The starting design was a 114-residue nanobody modelled against a bacterial Knr4/Smi1-like domain-containing protein. All structures and binding effects described here were computed rather than measured.

Target sequence: MASIVYTIQNLPNLLPLKAASNTEITDAELQLRIRFSDEYKAYLSTFGAIIADGIELTGVAKSEHRNVVPVTKQEWDLNNNVPHTMYVVESTGIDGVIIWQDTSGLIYQTSPGTQPKQIAKSLNDYIIGRTK

Starting nanobody: QVQLQESGGGLVQAGGSLRLSCAASGSLSSIYTAGWYRQAPGKQREFVAISAEGNTSYAGSVKGRFTISRDNAKNTVYLQMNSLEPEDTAVYYCNVKDGFKDYWGQGTQVTVSA

The predicted pose of the binder on its target:
Amino acid sequence: MASIVYTIQNLPNLLPLKAASNTEITDAELQLRIRFSDEYKAYLSTFGAIIADGIELTGVAKSEHRNVVPVTKQEWDLNNNVPHTMYVVESTGIDGVIIWQDTSGLIYQTSPGTQPKQIAKSLNDYIIGRTK
Amino acid sequence: QVQLQESGGGLVQAGGSLRLSCAASGSLSSIYTAGWYRQAPGKQREFVAISAEGNTSYAGSVKGRFTISRDNAKNTVYLQMNSLEPEDTAVYYCNVKDGFKDYWGQGTQVTVSA
Repeated sequence: MASIVYTIQNLPNLLPLKAASNTEITDAELQLRIRFSDEYKAYLSTFGAIIADGIELTGVAKSEHRNVVPVTKQEWDLNNNVPHTMYVVESTGIDGVIIWQDTSGLIYQTSPGTQPKQIAKSLNDYIIGRTK
Repeated sequence: QVQLQESGGGLVQAGGSLRLSCAASGSLSSIYTAGWYRQAPGKQREFVAISAEGNTSYAGSVKGRFTISRDNAKNTVYLQMNSLEPEDTAVYYCNVKDGFKDYWGQGTQVTVSA
């Protein structure tokens, strides 16, 4: 069991959505012209996307505001400082703060118009630090 | 602008049932997330139930007894509460998200007598 899957399964008040198929994951990568990290793929294939106490992650979802493809494209358009090698894993809704991941699994934060700042080494570490 | 109106609260004996309704007034383009929360006197508001994209989740204390549902044609969210216990006594609030905008109802009182 990937560490991210174990960590998320133990979140209080978790609502997982529909697990994403390999085809849905590959299609999302194609639409963004990127590769997701292995960690994010494990998350997508297990949960699709999640909602939990005060945290809502992007993923493969029906709603555009939690679907990684349109959310990432929108945030790329809003902040030219972000390389198009990063995808959005959380739009926090707080002061325009966006949380990103790259293919290697590193986690970055932006505020409106700022350059990405690395804040964690993995989504797993980010979620653990967020939910303490 | 969307406004939420809860109804269906009241006084009920332990073991009884109530169905709460939360009707949205105004125009909703879509309901992405609907939920129920509750607050007992002197306590913090706590999660009860949530629904998104055909999936539901419940607080452990109500799982198996409460059911969230909705009727999109009526823009209404429901909470069916069965096997009520005195510890379920609280003001119940519905919450609806339309993207990142939160809408909250005014609350409806549920009182469960022993």

Numbering is sequential along each chain and follows no antibody scheme. CDR2 supplied most of the interface. Its I50, N55 and S57 gathered around target L15, while its E53 formed a salt bridge with target R66 and hydrogen bonds to the backbone of target K62 and S63. In CDR1, Y32 rested on target S63 and T33 hydrogen-bonded to target R66. Framework F47 met target N13, and F100 in CDR3 lay against target H65 and S91.

## Variant 1: I50K and F100Y

These mutations replaced binder I50, which touched target L15, and binder F100, which touched target H65 and S91. Predicted affinity increased, making this the running best. K50 kept the L15 contact, packed against target N13, hydrogen-bonded to its backbone and formed a salt bridge with target D53. Y100 retained only the S91 contact. The new polar bonds may explain the gain, but neither mutation was tested alone.

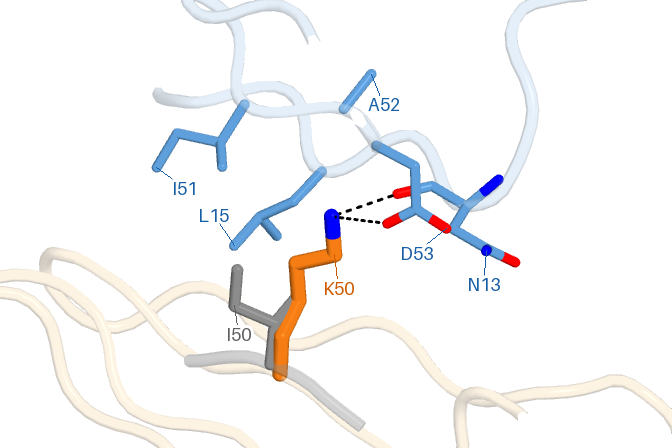
I50K, with the old side chain in gray, the new one in orange, and target residues including N13, L15 and D53 in blue. These views use one predicted model apiece and draw its polar contacts as dashes; the discussion ignores those that don't recur across predictions.

## Variant 2: S57M and Y100D

Binder S57 hydrogen-bonded to the backbone of target L14 and leaned on L15, while binder Y100 touched target S91. The pair was predicted to weaken binding greatly, and the nanobody could not be placed reliably. Loss of the serine hydroxyl, the aromatic ring or both could be responsible.

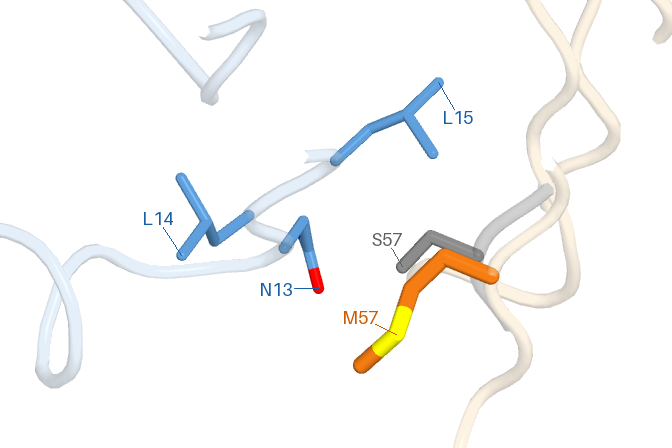
S57M beside target N13, L14 and L15.

## Variant 3: S57G

Glycine removed the serine side chain that engaged target L14 and L15. The variant ranked lower than the running best. G57 only grazed L15, the hydrogen bond was gone, and binder K50 lost its salt bridge to target D53. The serine probably helped hold this part of CDR2 in position.

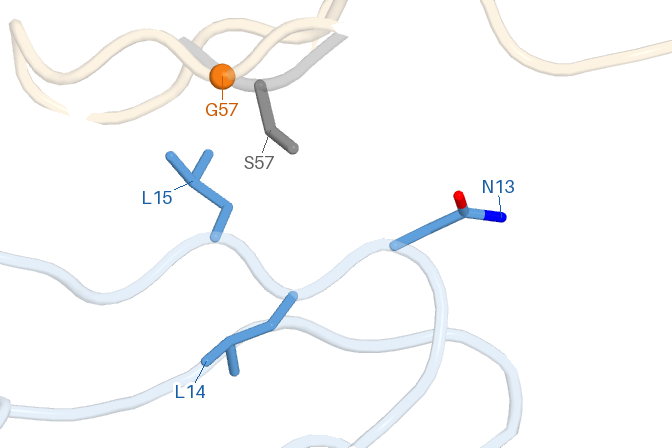
S57G with target N13, L14 and L15.

## Variant 4: A52S and Y100L

Binder A52 in CDR2 lightly brushed target L15, L17, I51 and R66, and binder Y100 rested on target S91. The calculation strongly disfavored the pair and gave no dependable pose. A hydroxyl may suit the largely nonpolar surroundings of position 52 poorly, or leucine may be a poor substitute for a flat ring.

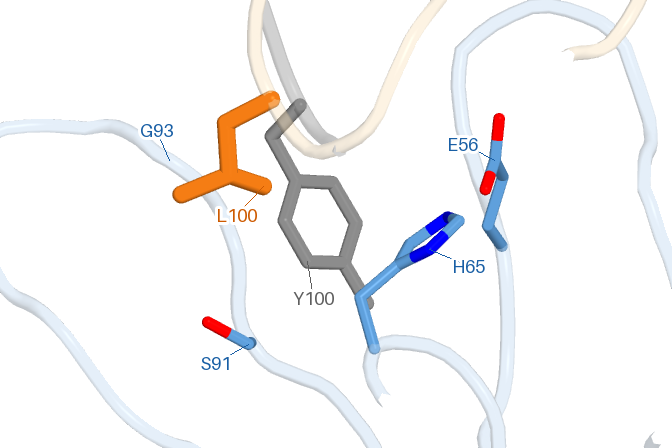
Y100L near target E56, H65, S91 and G93.

## Variant 5: N55I

Binder N55, which lay against target L17, became isoleucine. Predicted affinity decreased. I55 still touched L17 and also reached target K18, so the contacts do not explain the loss. A more hydrophobic side chain beside a leucine is not automatically an advantage.

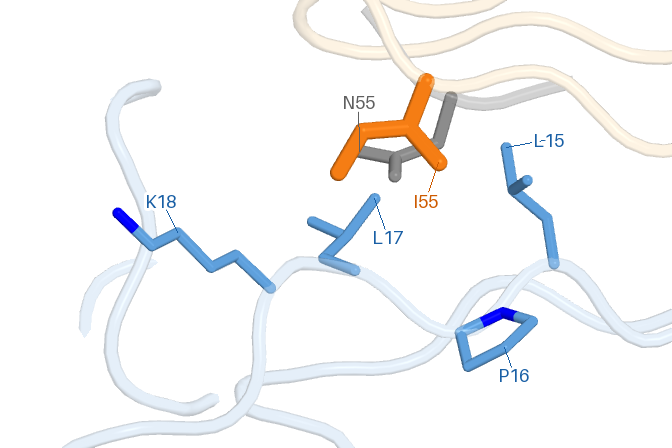
N55I beside the target stretch from L15 to K18.

## Variant 6: Y32F and N55P

In the running best, binder Y32 contacted target S63 and H65, and its backbone hydrogen-bonded to target R66. Binder N55 touched target L17. This variant ranked far lower, with its placement uncertain. Proline restricts the backbone and may have distorted CDR2, although the missing tyrosine hydroxyl could also matter.

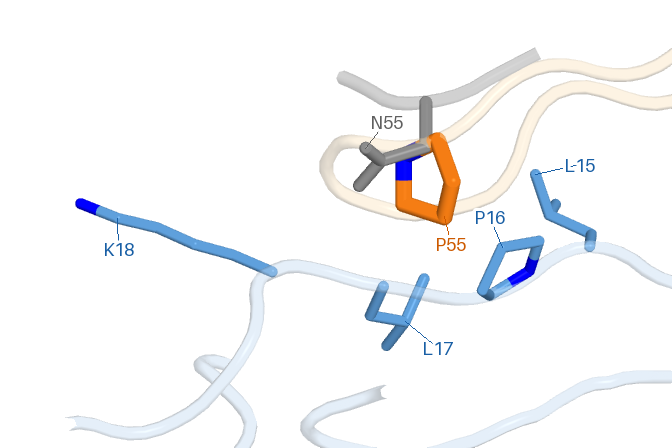
N55P overlaid on the earlier design's pose, near target L15, P16, L17 and K18.

## Variant 7: A52F and N55M

Larger nonpolar residues replaced binder A52, close to target L15, L17, I51 and R66, and binder N55, on target L17. Together they were expected to hurt binding badly. No reliable pose emerged. Alanine's faint contacts need not mean there was room to spare, and phenylalanine may have been too bulky, though methionine's effect cannot be separated.

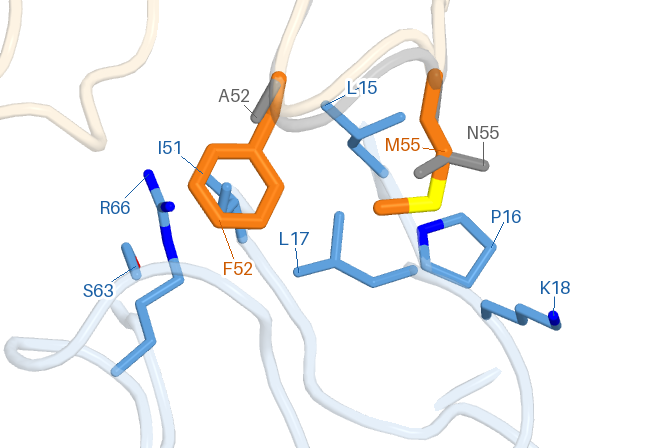
A52F and N55M overlaid on the earlier pose, with target residues including L15, L17, I51 and R66.

## Variant 8: T33D and K97T

Binder T33 hydrogen-bonded to target R66, while K97 in CDR3 only just reached target E56. Predicted affinity fell sharply, and the modelled arrangement was too uncertain to read. Aspartate beside arginine might suggest a salt bridge, but such a bond needs suitable geometry. Both mutations also made the binder more negative, possibly a drawback near target E56.

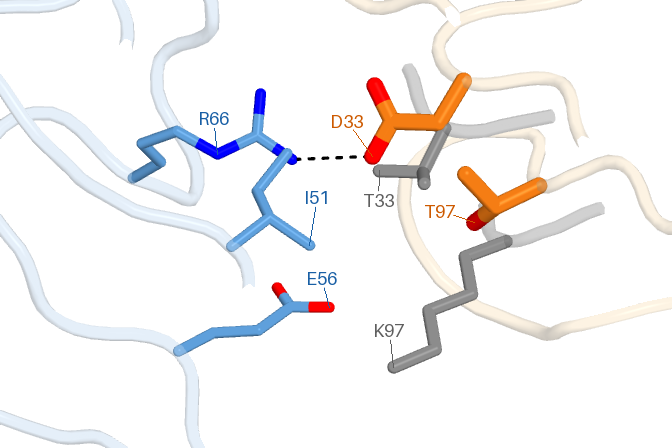
T33D and K97T with target I51, E56 and R66.

## Variant 9: S51K and N55H

In CDR2, S51 had a marginal contact with target L15, and N55 rested on target L17. The calculation disfavored this variant. Without a trustworthy pose the cause is unclear, though a long lysine or a histidine ring might each have disturbed the loop.

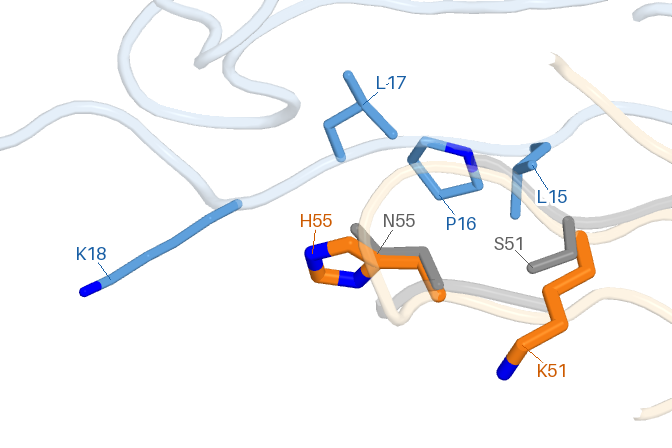
S51K and N55H near target L15, P16, L17 and K18.

## Variant 10: T33S and A52S

Serines replaced binder T33, the hydrogen-bond partner of target R66, and binder A52, which skimmed target L15, L17, I51 and R66. Binding was predicted to weaken greatly, and no convincing complex resulted. One mutation removed a methyl group and the other added a hydroxyl, so either may have upset a close fit around R66.

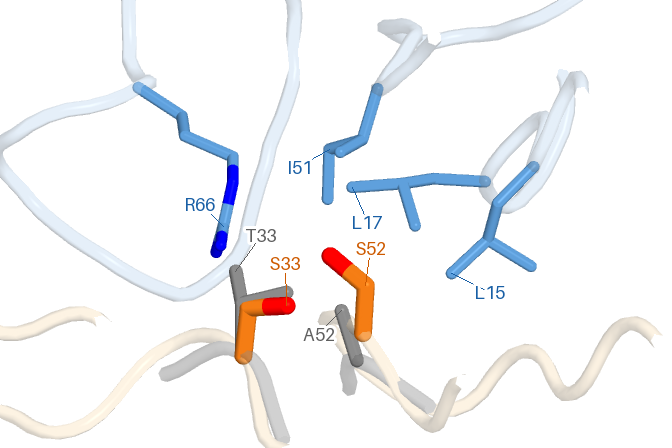
T33S and A52S overlaid on the earlier pose, with target L15, L17, I51 and R66.

## Variant 11: T33S

Here binder T33, with its hydrogen bond to target R66, was mutated alone. The variant ranked far below the running best and had no reliable pose. Serine keeps a hydroxyl, so hydrogen-bonding ability was apparently insufficient. Threonine's methyl group probably filled space or oriented that hydroxyl. This loss could account for variant 10 without any contribution from A52S.

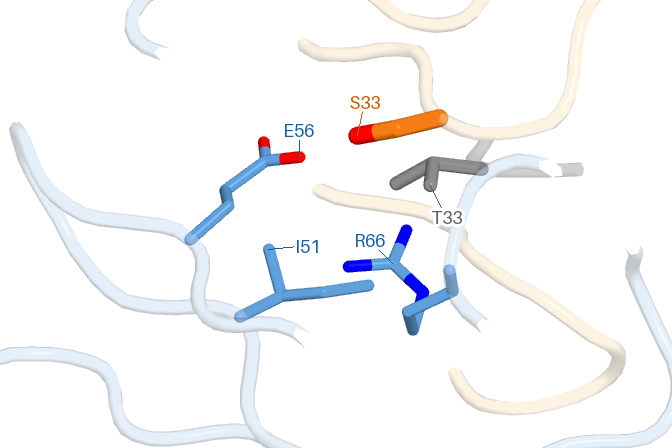
T33S beside target I51, E56 and R66.

## Variant 12: S51D and N55D

Aspartates replaced binder S51, at the edge of target L15, and binder N55, against target L17. A large decrease in predicted affinity followed, leaving the contacts unresolved. Carboxylates are costly to remove from water, and the target leucines would probably offer little compensation.

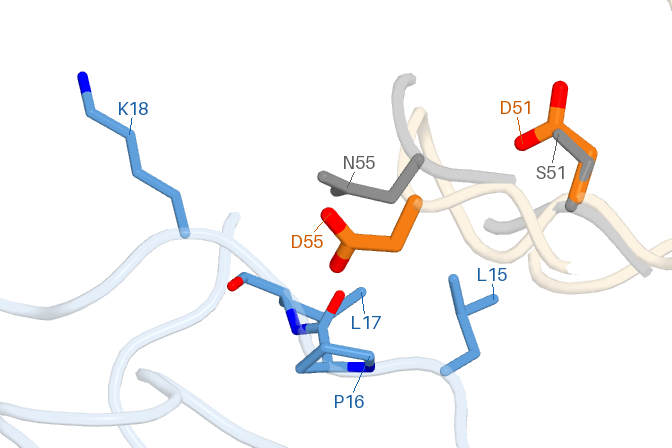
S51D and N55D overlaid on the earlier pose, beside target L15 through K18.

## Variant 13: K50R and S57Q

Binder K50 engaged target N13, L15 and D53, while binder S57 held the backbone of target L14 and touched L15. The pair was strongly disfavored, and the calculation could not settle on a pose. Arginine preserved the charge, but both new side chains were larger and may have crowded L15. Every replacement of S57 had now appeared in a lower-ranking variant.

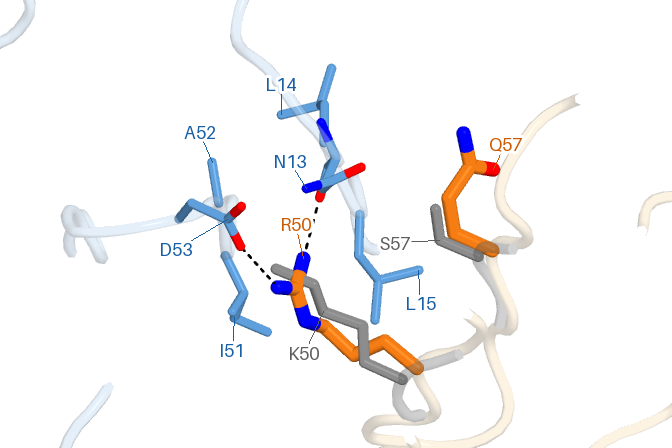
K50R and S57Q with target residues including N13, L14, L15 and D53.

## Variant 14: K50I and N55D

Binder K50, which touched target L15 and bonded to N13 and D53, reverted to isoleucine. Binder N55, on target L17, became aspartate. The combination was expected to hurt binding severely, and its pose was uncertain. The lost lysine bonds and the new charge beside L17 were both plausible causes.

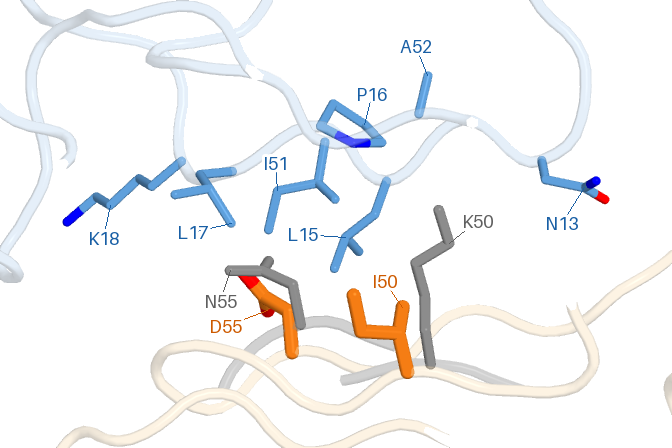
K50I and N55D near target N13, L15, L17 and K18.

## Variant 15: K50I and N55Q

The same reversion removed the lysine that met target N13, L15 and D53, while glutamine replaced binder N55 at target L17. This variant ranked higher and became the running best. I50 packed against L15 and Q55 against L17, contacts that do not themselves explain the gain.

Variants 14 and 15 differed only at position 55, so glutamine was strongly favored over aspartate there, perhaps for its neutrality and longer reach. The salt bridge to target D53 was dispensable in this setting.

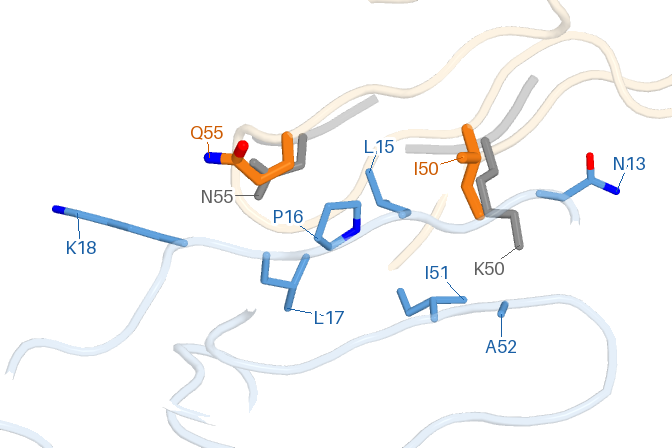
K50I and N55Q near target N13, L15, L17 and K18.

## Variant 16: I31L

Binder I31 in CDR1 had no consistent contact with the target. Changing it to leucine was predicted to strengthen binding greatly, and the mutation was kept. L31 settled against target K62 and S63. Binder Y32 lost its packing against target S63 and H65, and binder E53 lost a hydrogen bond to S63 while still bonding to its backbone. Leucine branches farther from the main chain than isoleucine, which probably let it fit this target loop well enough to outweigh those losses.

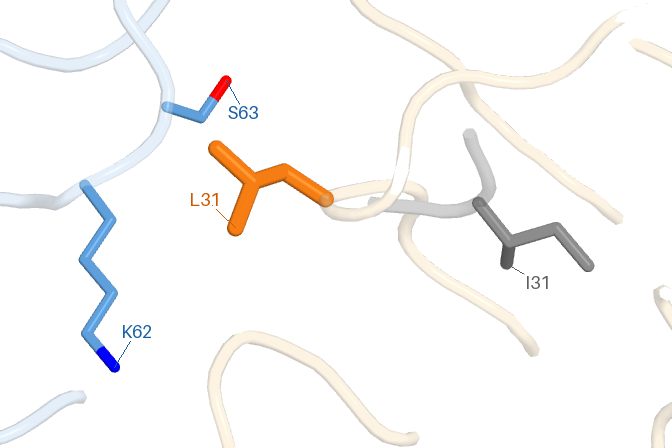
I31L beside target K62 and S63, with the old binder overlaid on the new pose.

## What this target wants

The best design overall was variant 16, which ranked far above the start and carried I31L, N55Q and F100Y. Position 50 had returned to isoleucine. In its confidently predicted interface, Q55 touched both target L15 and L17, and Y100 lay against target H65.

Final nanobody: QVQLQESGGGLVQAGGSLRLSCAASGSLSSLYTAGWYRQAPGKQREFVAISAEGQTSYAGSVKGRFTISRDNAKNTVYLQMNSLEPEDTAVYYCNVKDGYKDYWGQGTQVTVSA

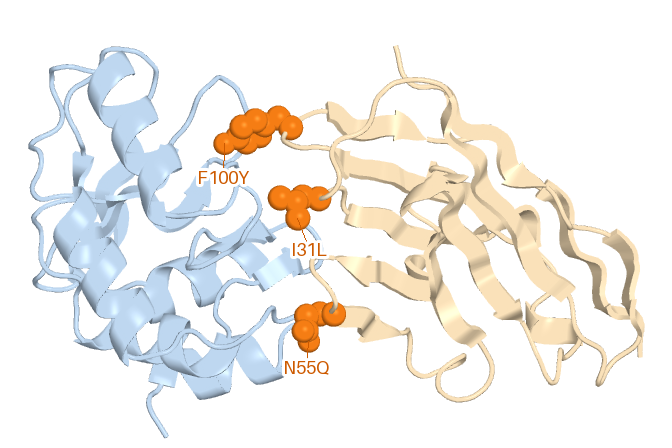
The whole final complex, with the target in pale blue, the binder in pale orange and the side chains that differ from the start as orange spheres.

The predictions favor a binder that holds two target loops. At the loop spanning target A61 to R66, they favor leucine at binder position 31 for packing and threonine at 33 for the hydrogen bond to R66. Binder E53 supplied the salt bridge and backbone bonds, though it was never varied. An aromatic residue at 100 also seems preferable, but it was only changed alongside other positions.

At the loop spanning target N13 to K18, the predictions favor serine at binder position 57 for the backbone bond and a neutral amide at 55, with Q55 and I50 the best pairing tried. Framework F47 added packing against N13.

The calculations argue against replacing T33 or S57 and against isoleucine or aspartate at 55. More tentatively, since the evidence came from paired mutations, they favor keeping binder S51 and A52 small and unchanged, and avoiding proline or extra negative charge in CDR2.